The starting design is a nanobody that lays its CDR1 and CDR2 loops against a largely helical face of a VapC family toxin, part of a type II toxin-antitoxin system from an Acidimicrobiaceae bacterium.

The target sequence is MKFVDTSWWVAWALPDDARHNDALAMSARLGDGERLLTTSLVVGETWTFLRYRDGHRTAVGFLDEVEDFGSVGKLTVHAVTTEEQPRVWRWLRRHNERPYSSVDATSFEVMRARRLREALTFVLRV

The starting binder is QVQLVESGGGLVQAEGSLRLSCLVSGDFFDLLPMGWYRQAPGKQREFVARIRFGSTINYADSVRGRFTISKDNSKKTLYLQMGSLQPEDTAVYYCRLEGSDGYWGQGTQVTVSS

This is the structural model for those sequences.
């Protein structure tokens, strides 16, 4: 199981992104039976970026793809819970070595709770 | 270990129609751009059509308005609907998953008689 963050989704979705070909290469190496995990916050952040950077068609196409993979059990979108929020905020208060977003901190908490060490990303260190 | 298998080729008269199918065995095929290429005898393989994420579609000028690319993710199948076929459309048609070292099908023969 691999975690997928906003940086990878954006690179994959936009042909003009400098990392687009790298995102395609990562997806081409995904084996059968692999499972992907993302969060509701990553989906929301990706939507917002695509909607403002490219347009409504691309952003809707992203949601359609997330939903399609979800329907066949290849992608799980973890809904961030009220029980997780205090741990995420505590982590943010303690960590200043980089300008972490709340989405990043939530991604780290979800990865930690599920013992995930692999990600499709251009920015997360695992 | 991705495999692509084309089908639906055959002999058809000019102005006829065919639908090509490409069955894909991979679990993540729809994360890659998917396309059709063709190769006539003695010619280089040429681009025909591509479908990308977000339903962005590109056609070669020679087939625009006559051919339609589509996909069905639930069936793991890429389609090429070919209409108004002409003798110059005679070729082996290949499907491809793009953006990697090239996942190619074995090809299906399309022959258009005048």
């Amino acid at each position: 199981m691999k975690f997928v963050d906003t940086s990878w989704w954006v690179a994959w979705a936009l042909p003009d992104d400098a990392r687009h070909n790298d995102a395609l290469a990562m997806s081409a190496r995904l084996g059968d039976g692999e499972r992907l995990l993302t969060t509701s916050l990553v989906v929301g952040e990706t939507w917002t970026f695509l909607r403002y950077r490219d347009g409504h068609r691309t952003a809707v196409g992203f949601l359609d793809e997330v939903e399609d993979f979800g329907s066949v059990g290849k992608l799980t979108v973890h809904a961030v819970t009220t029980e997780e929020q205090p741990r995420v905020w505590r982590w943010l208060r303690r960590h200043n070595e980089r300008p972490y977003s709340s989405v990043d901190a939530t991604s780290f908490e979800v990865m930690r709770a599920r013992r995930l060490r692999e990600a499709l990303t251009f920015v997360l260190r695992v | 270990q991705v495999q692509l298998v084309e089908s639906g080729g055959g002999l058809v008269q000019a102005e006829g129609s065919l639908r090509l199918s490409c069955l894909v065995s991979g679990d993540f095929f729809d994360l890659l751009p998917m396309g059709w290429y063709r190769q006539a005898p003695g010619k280089q393989r040429e681009f025909v059509a591509r479908i990308r994420f977000g339903s962005t579609i590109n056609y070669a000028d020679s087939v625009r308005g006559r051919f339609t690319i589509s996909k069905d993710n639930s069936k793991k199948t890429l389609y090429l609907q070919m209409g108004s076929l002409q003798p110059e459309d005679t070729a082996v048609y290949y499907c491809r998953l793009e953006g990697s070292d090239g996942y190619w099908g074995q090809g299906t023969q399309v022959t258009v008689s005048s």

With each chain numbered sequentially, the binder's CDR1 makes most of the contacts. Its Phe28 and Leu31 rest on mainly hydrophobic target surface, its Asp27 meets the loop around target Asp32, and its Leu32 and Pro33 lie along the helix carrying target Leu24. Binder Phe53 in CDR2 packs near target Trp12, and Tyr103 in CDR3 touches target Ala28. All structures and binding effects described here are computed, and none is measured. Each candidate is built on and compared with the template, meaning the best design so far.

Once L31F is introduced, the nanobody becomes a weaker binder in the prediction. Its Leu31 packs against target Trp8, Trp12, Ser27 and Phe69, with a backbone hydrogen bond to Trp12. The phenylalanine version cannot be placed reliably, which suggests that a rigid ring fits poorly among these aromatic neighbours.

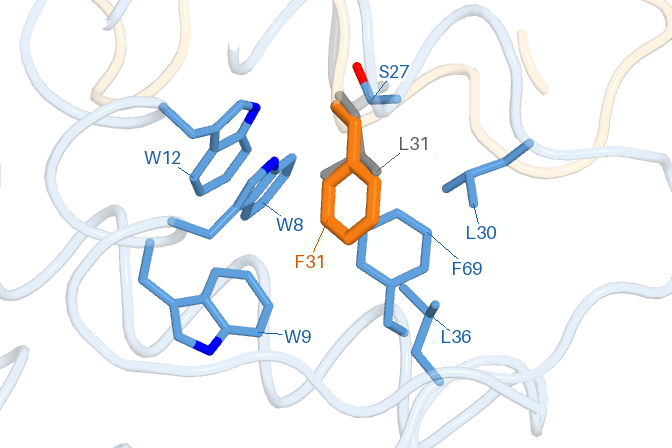
L31F is shown near target Trp8, Trp12, Ser27 and Phe69, with the old side chain gray, the new one orange and target residues blue. Throughout, dashed lines are the polar contacts of just the one model drawn; the text follows the consensus of the predictions, so the two can differ.

The F28L variant is predicted to perform far worse than the template. Binder Phe28 lies against target Leu30, Glu34, Leu36 and Lys74, and with leucine there is no dependable binding mode. Hydrophobicity alone seems insufficient, perhaps because it takes a broad, flat ring to cover this patch.

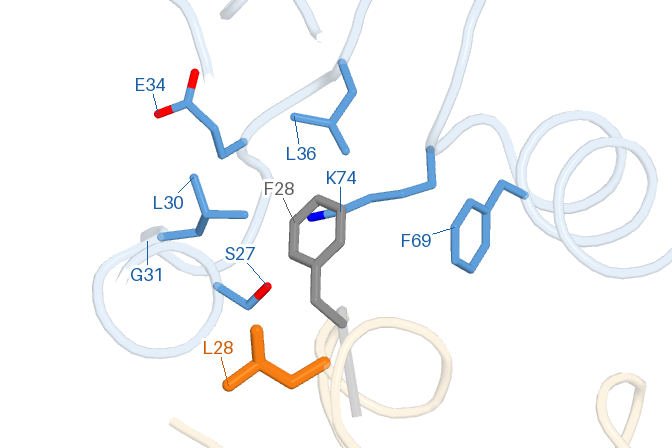
F28L is shown with target Leu30, Glu34, Leu36 and Lys74.

Following G26S/F28L, the target is expected to be bound far more weakly. Binder Gly26 only grazes target Asp32, while the second edit again removes the ring, and the placement is uncertain. F28L does this much harm alone, so we learn only that the serine fails to rescue it.

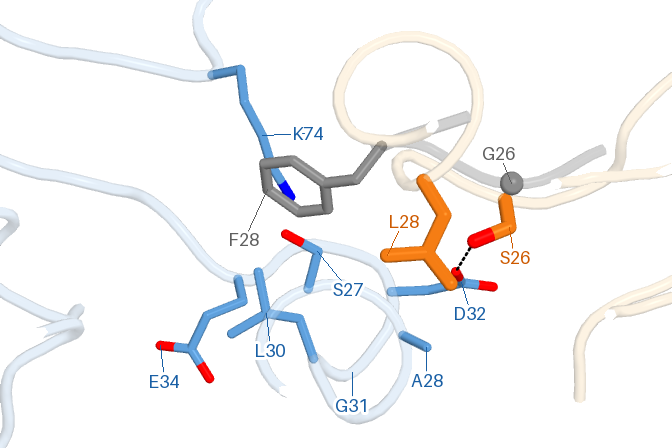
G26S/F28L is shown with target Leu30, Asp32, Glu34 and Lys74.

The model estimates that L32F leaves binding about the same. Binder Leu32 packs on target Leu24 and Ala28, and phenylalanine keeps both while also reaching target Ser27. There appears to be room for a ring along this helix, but the template is unchanged.

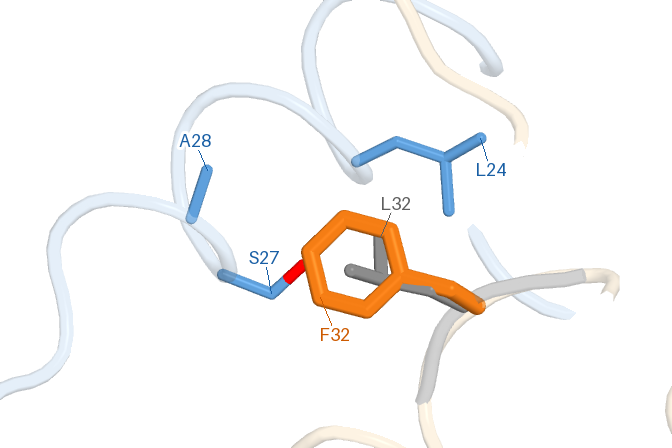
L32F is shown against target Leu24, Ser27 and Ala28.

With F28Y in place, the design becomes a weaker predicted binder, and its position on the target is unresolved. The loss is smaller than with leucine, consistent with the ring mattering. The added hydroxyl may be awkward to accommodate near target Leu30 and Leu36.

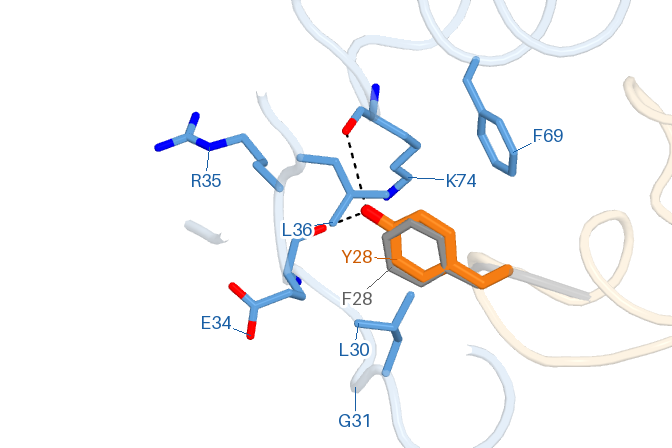
F28Y is shown with target Leu30, Glu34, Leu36 and Lys74.

Against the target, the R52L variant performs far worse than the template in the calculation. Binder Arg52 only brushes target Pro15 and His20, so its contacts do not explain why the variant finds no convincing pose. It may support the shape of CDR2 or supply a useful charge.

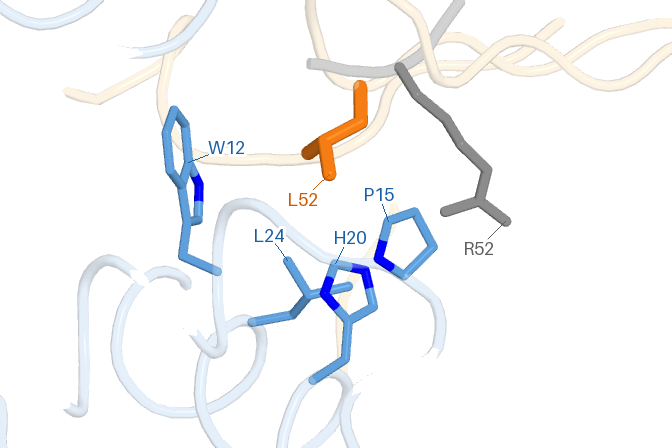
R52L is shown near target Trp12, Pro15, His20 and Leu24.

After D27N, predicted binding is far poorer. Binder Asp27 hydrogen-bonds with the target loop at Asp32 and Gly33 and packs against target Lys74. An amide might seem a relief beside the negative Asp32, yet the complex becomes ill defined. Possibly the carboxylate's attraction to the lysine outweighs that repulsion.

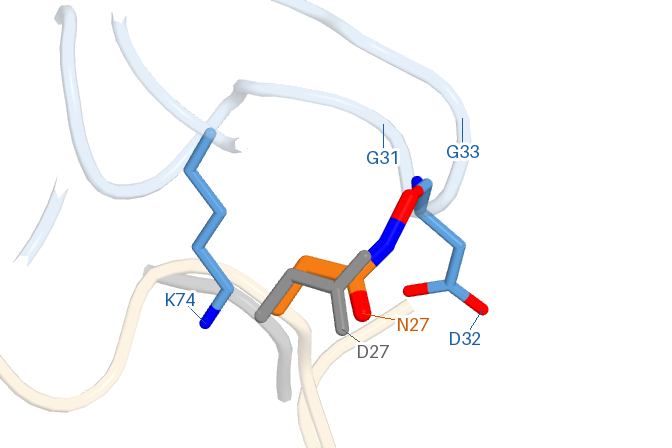
D27N is shown with target Gly31, Asp32, Gly33 and Lys74.

By the model's estimate, S55T diminishes binding. Binder Ser55 makes only glancing contact with target Arg57, and the threonine variant has no trustworthy placement. Branching could strain the CDR2 turn, but the contacts offer no explanation.

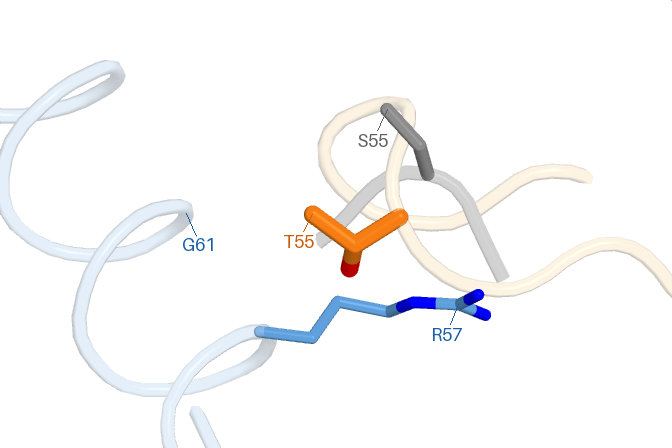
S55T is shown near target Arg57 and Gly61.

Once L31D is introduced, the nanobody is predicted to be a far weaker binder, with no settled pose. The edit puts a carboxylate where leucine lay among target Trp8, Trp12 and Phe69. Stripping water from a charge in such surroundings is probably costly.

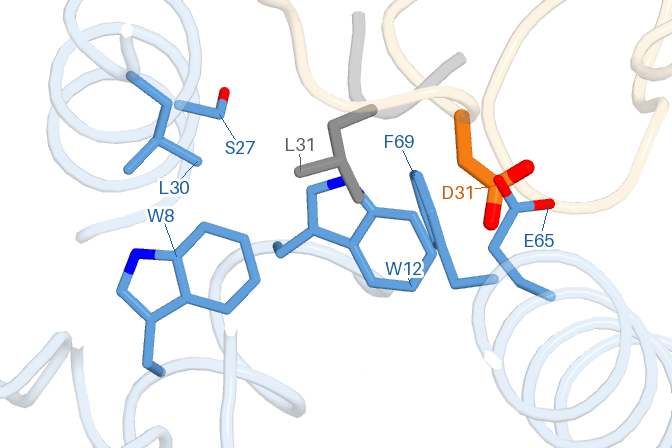
L31D, laid onto the earlier design's pose, is shown with target Trp8, Trp12, Glu65 and Phe69.

The L31I/T56P variant fares far worse than the template in the prediction and cannot be positioned with confidence. Isoleucine moves the side-chain branch at a well-packed site beside target Trp12. Proline constrains the CDR2 backbone where binder Thr56 had no lasting target contact. Either edit could be responsible.

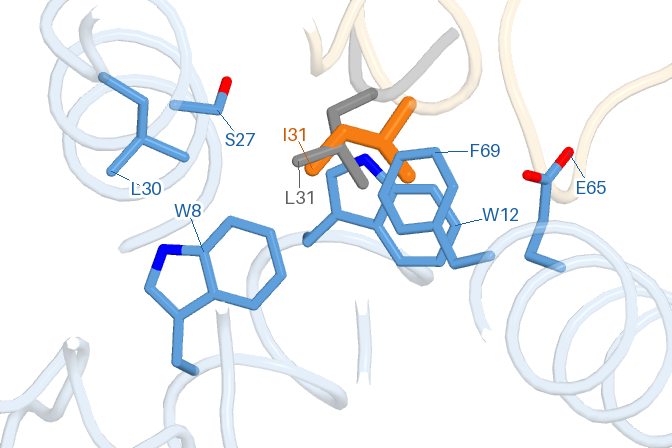
The L31I edit is shown with target Trp8, Trp12, Ser27 and Phe69.

Following T56R, the target is expected to be bound better. Where threonine made no consistent contact, arginine packs on target Pro15, forms a salt bridge with target Asp54 and hydrogen-bonds to target Thr58. A long, positive side chain apparently reaches partners that the short one could not. This candidate becomes the template.

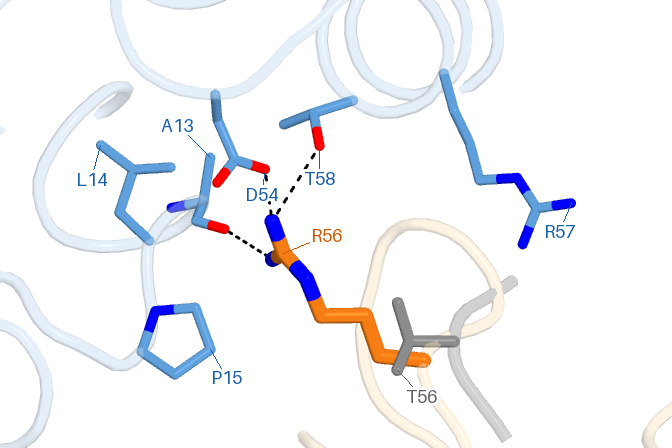
T56R is shown with target Pro15, Asp54, Arg57 and Thr58.

The calculation indicates that F53P greatly diminishes binding. Binder Phe53 covers target Trp12, Ala13, Gly61, Phe62 and Glu65, whereas proline retains only Trp12. Binder Asp30 gains a salt bridge to target Lys74, and binder Gly54 a backbone hydrogen bond to target Glu65. These evidently cannot offset the lost packing and any distortion of the loop.

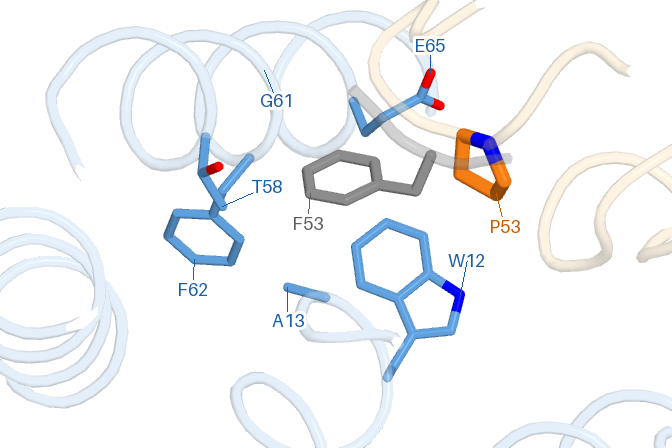
F53P is shown with target Trp12, Ala13, Gly61, Phe62 and Glu65.

With R56K, the design is predicted to be neither a tighter nor a weaker binder. Lysine keeps the salt bridge to target Asp54 and the hydrogen bond to target Thr58 but gives up the packing on target Pro15. Charge and reach therefore seem to be what count here. The template keeps its arginine.

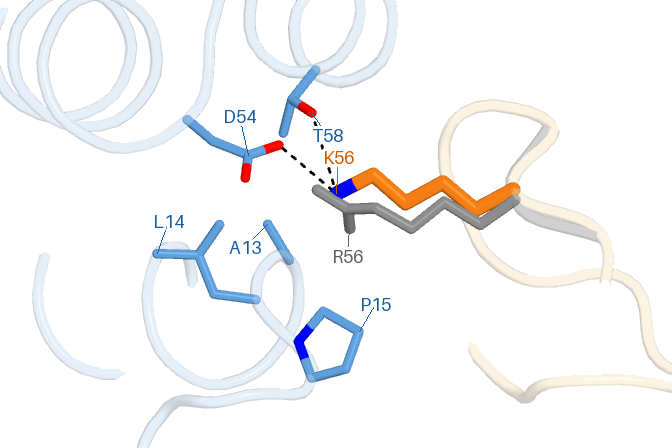
R56K is shown with target Pro15, Asp54 and Thr58.

Against the target, the P33R variant is computed to perform worse than the template. Arginine keeps proline's contact with target Leu24 and adds target Trp12, but finds no polar partner. Although a few contacts form elsewhere, binder Phe28 leaves target Lys74, binder Leu32 leaves target Leu24, and binder Arg56 leaves target Pro15. An unpaired charge and this reshuffling may account for the loss.

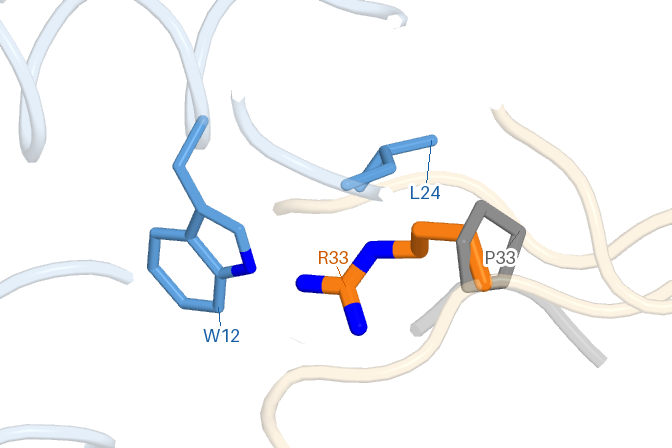
P33R is shown against target Trp12 and Leu24.

Following L32G/R56M, the target should be bound far more weakly, according to the model. Glycine removes the side chain lying on target Leu24 and Ala28, and methionine cannot form the salt bridge to target Asp54. No reliable complex emerges, and the two effects cannot be separated.

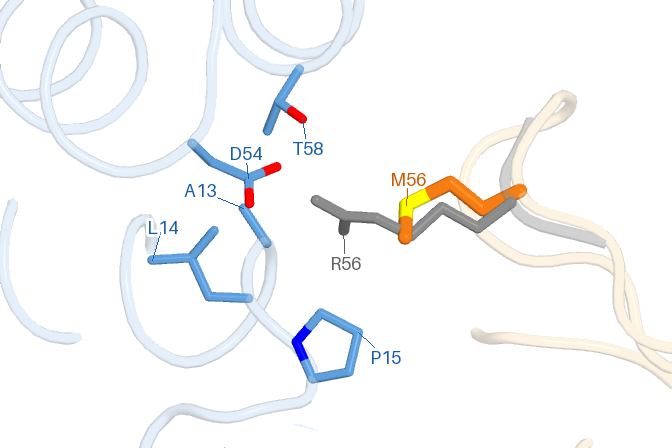
The R56M edit, laid onto the earlier design's pose, is shown with target Pro15, Asp54 and Thr58.

The model estimates that G54L boosts binding. Binder Gly54 hardly meets target Arg57, whereas leucine packs on Arg57 and Thr58 and makes a backbone hydrogen bond to Arg57. Covering the nonpolar parts of these helix residues seems to outweigh two costs: binder Phe53 loses target Phe62, and binder Arg56 comes close to the like-charged Arg57. G54L joins T56R in the template.

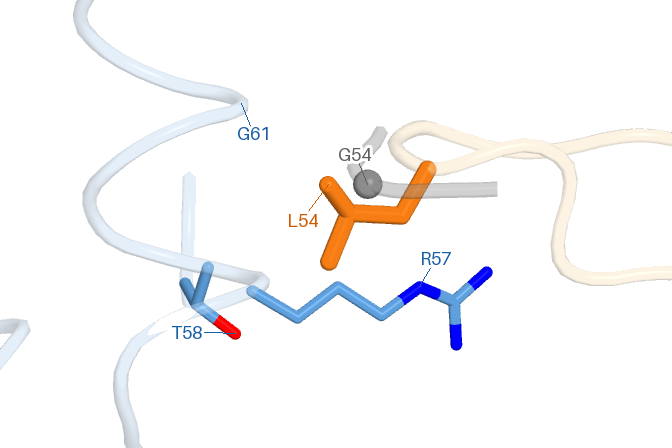
G54L is shown with target Arg57, Thr58 and Gly61.

Once D30S/P33R is introduced, the nanobody becomes a tighter predicted binder. Its Asp30 packed on target Phe69 but sat near the negative target Glu65, and serine replaces that repulsion with a hydrogen bond. Binder Arg33 now hydrogen-bonds to target His20 and Asn21 while packing on Leu24. Target Asp32 trades its backbone hydrogen bond with binder Asp27 for one with binder Gly26, and binder Val2 settles on target Ala28.

P33R was unfavourable alone on the earlier template, so its value may depend on finding these polar partners. D30S is not tested separately, and neither edit can take the credit. Both are carried forward.

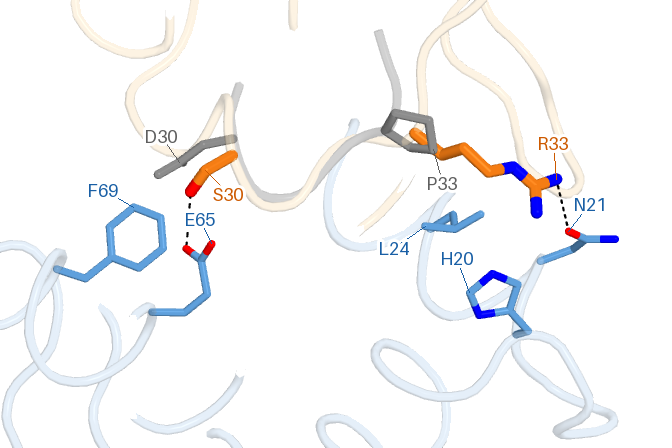
D30S/P33R is shown with target His20, Asn21, Leu24, Glu65 and Phe69.

The L54A variant is predicted to perform far worse than the template. Alanine preserves the backbone hydrogen bond to target Arg57 but loses the packing on Arg57 and Thr58, and some CDR1 contacts rearrange. Together with the glycine comparison, this suggests that the benefit at binder position 54 comes mainly from leucine's bulk.

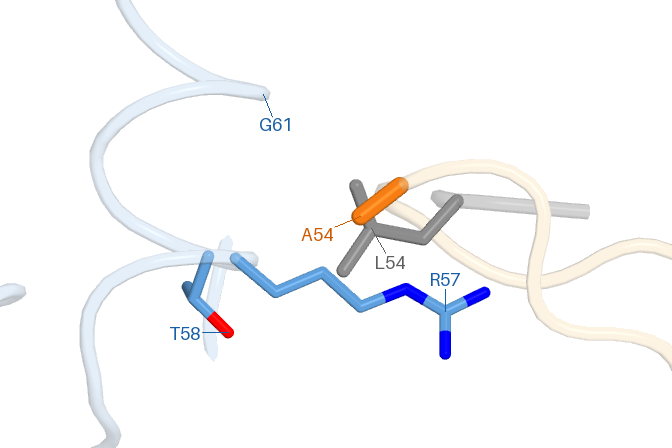
L54A is shown with target Arg57, Thr58 and Gly61.

Following L32Y, the target is expected to be bound better than by the template. Tyrosine packs on target Ser27 and Ala28, just as leucine does by this stage, with no evident hydrogen bond from its hydroxyl. Nearby, binder Asp27, Leu31 and Leu97 gain packing on target Asp32, Ser27 and Ala28 respectively, while some backbone hydrogen bonds disappear. The gain may reflect this resettling. Phenylalanine was neutral on an earlier template, so the hydroxyl and the changed surroundings cannot be told apart as causes. L32Y is kept.

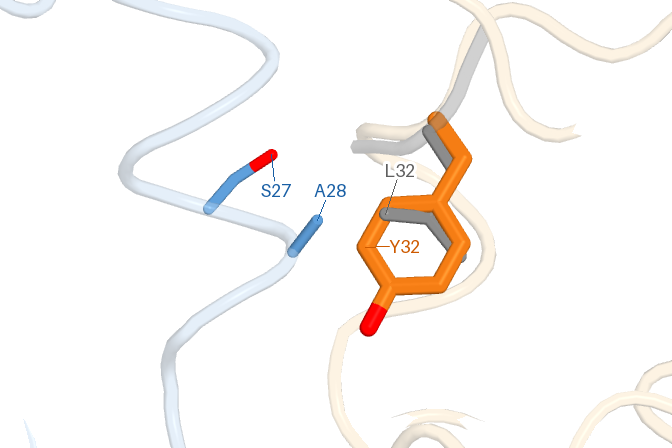
L32Y is shown against target Ser27 and Ala28.

The best design overall is therefore D30S/L32Y/P33R/G54L/T56R, predicted to bind far better than the start and to form a well-defined interface.

Its sequence is QVQLVESGGGLVQAEGSLRLSCLVSGDFFSLYRMGWYRQAPGKQREFVARIRFLSRINYADSVRGRFTISKDNSKKTLYLQMGSLQPEDTAVYYCRLEGSDGYWGQGTQVTVSS

In this model CDR3 also contributes, with binder Ser100 hydrogen-bonding to target Asn21 and Asp22, and binder Asp101 forming a salt bridge with target Arg29. Binder Arg56 remains near target Arg57 but no longer shows its salt bridge to target Asp54, so its role in the finished design is less certain.

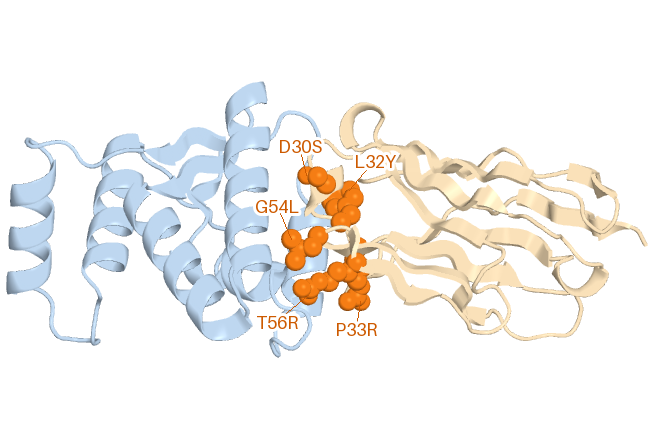
The whole final complex is shown with the target pale blue, the binder pale orange and the side chains that differ from the start as orange spheres.

For this target, the predictions favor a closely fitted hydrophobic core: binder Phe28 over target Leu30 and Leu36, binder Leu31 between target Trp12 and Phe69, and binder Phe53 on target Trp12, Ala13 and Gly61. They also favor a bulky nonpolar side chain at binder position 54, against target Arg57 and Thr58, and a sizeable one at position 32, where tyrosine suits the final arrangement over target Ser27 and Ala28.

Around that core, they favor an acid at binder position 27 near target Lys74, and a long basic residue at 56, at least while it can reach target Asp54. Binder Ser30 facing target Glu65 and binder Arg33 facing target His20 and Asn21 are supported only as a pair. The predictions argue against resizing the binder's core residues, placing a charge at 31 or proline at 53, and shrinking 54. They also caution against assuming that lightly contacting residues, such as binder Arg52 and Ser55, are free to change.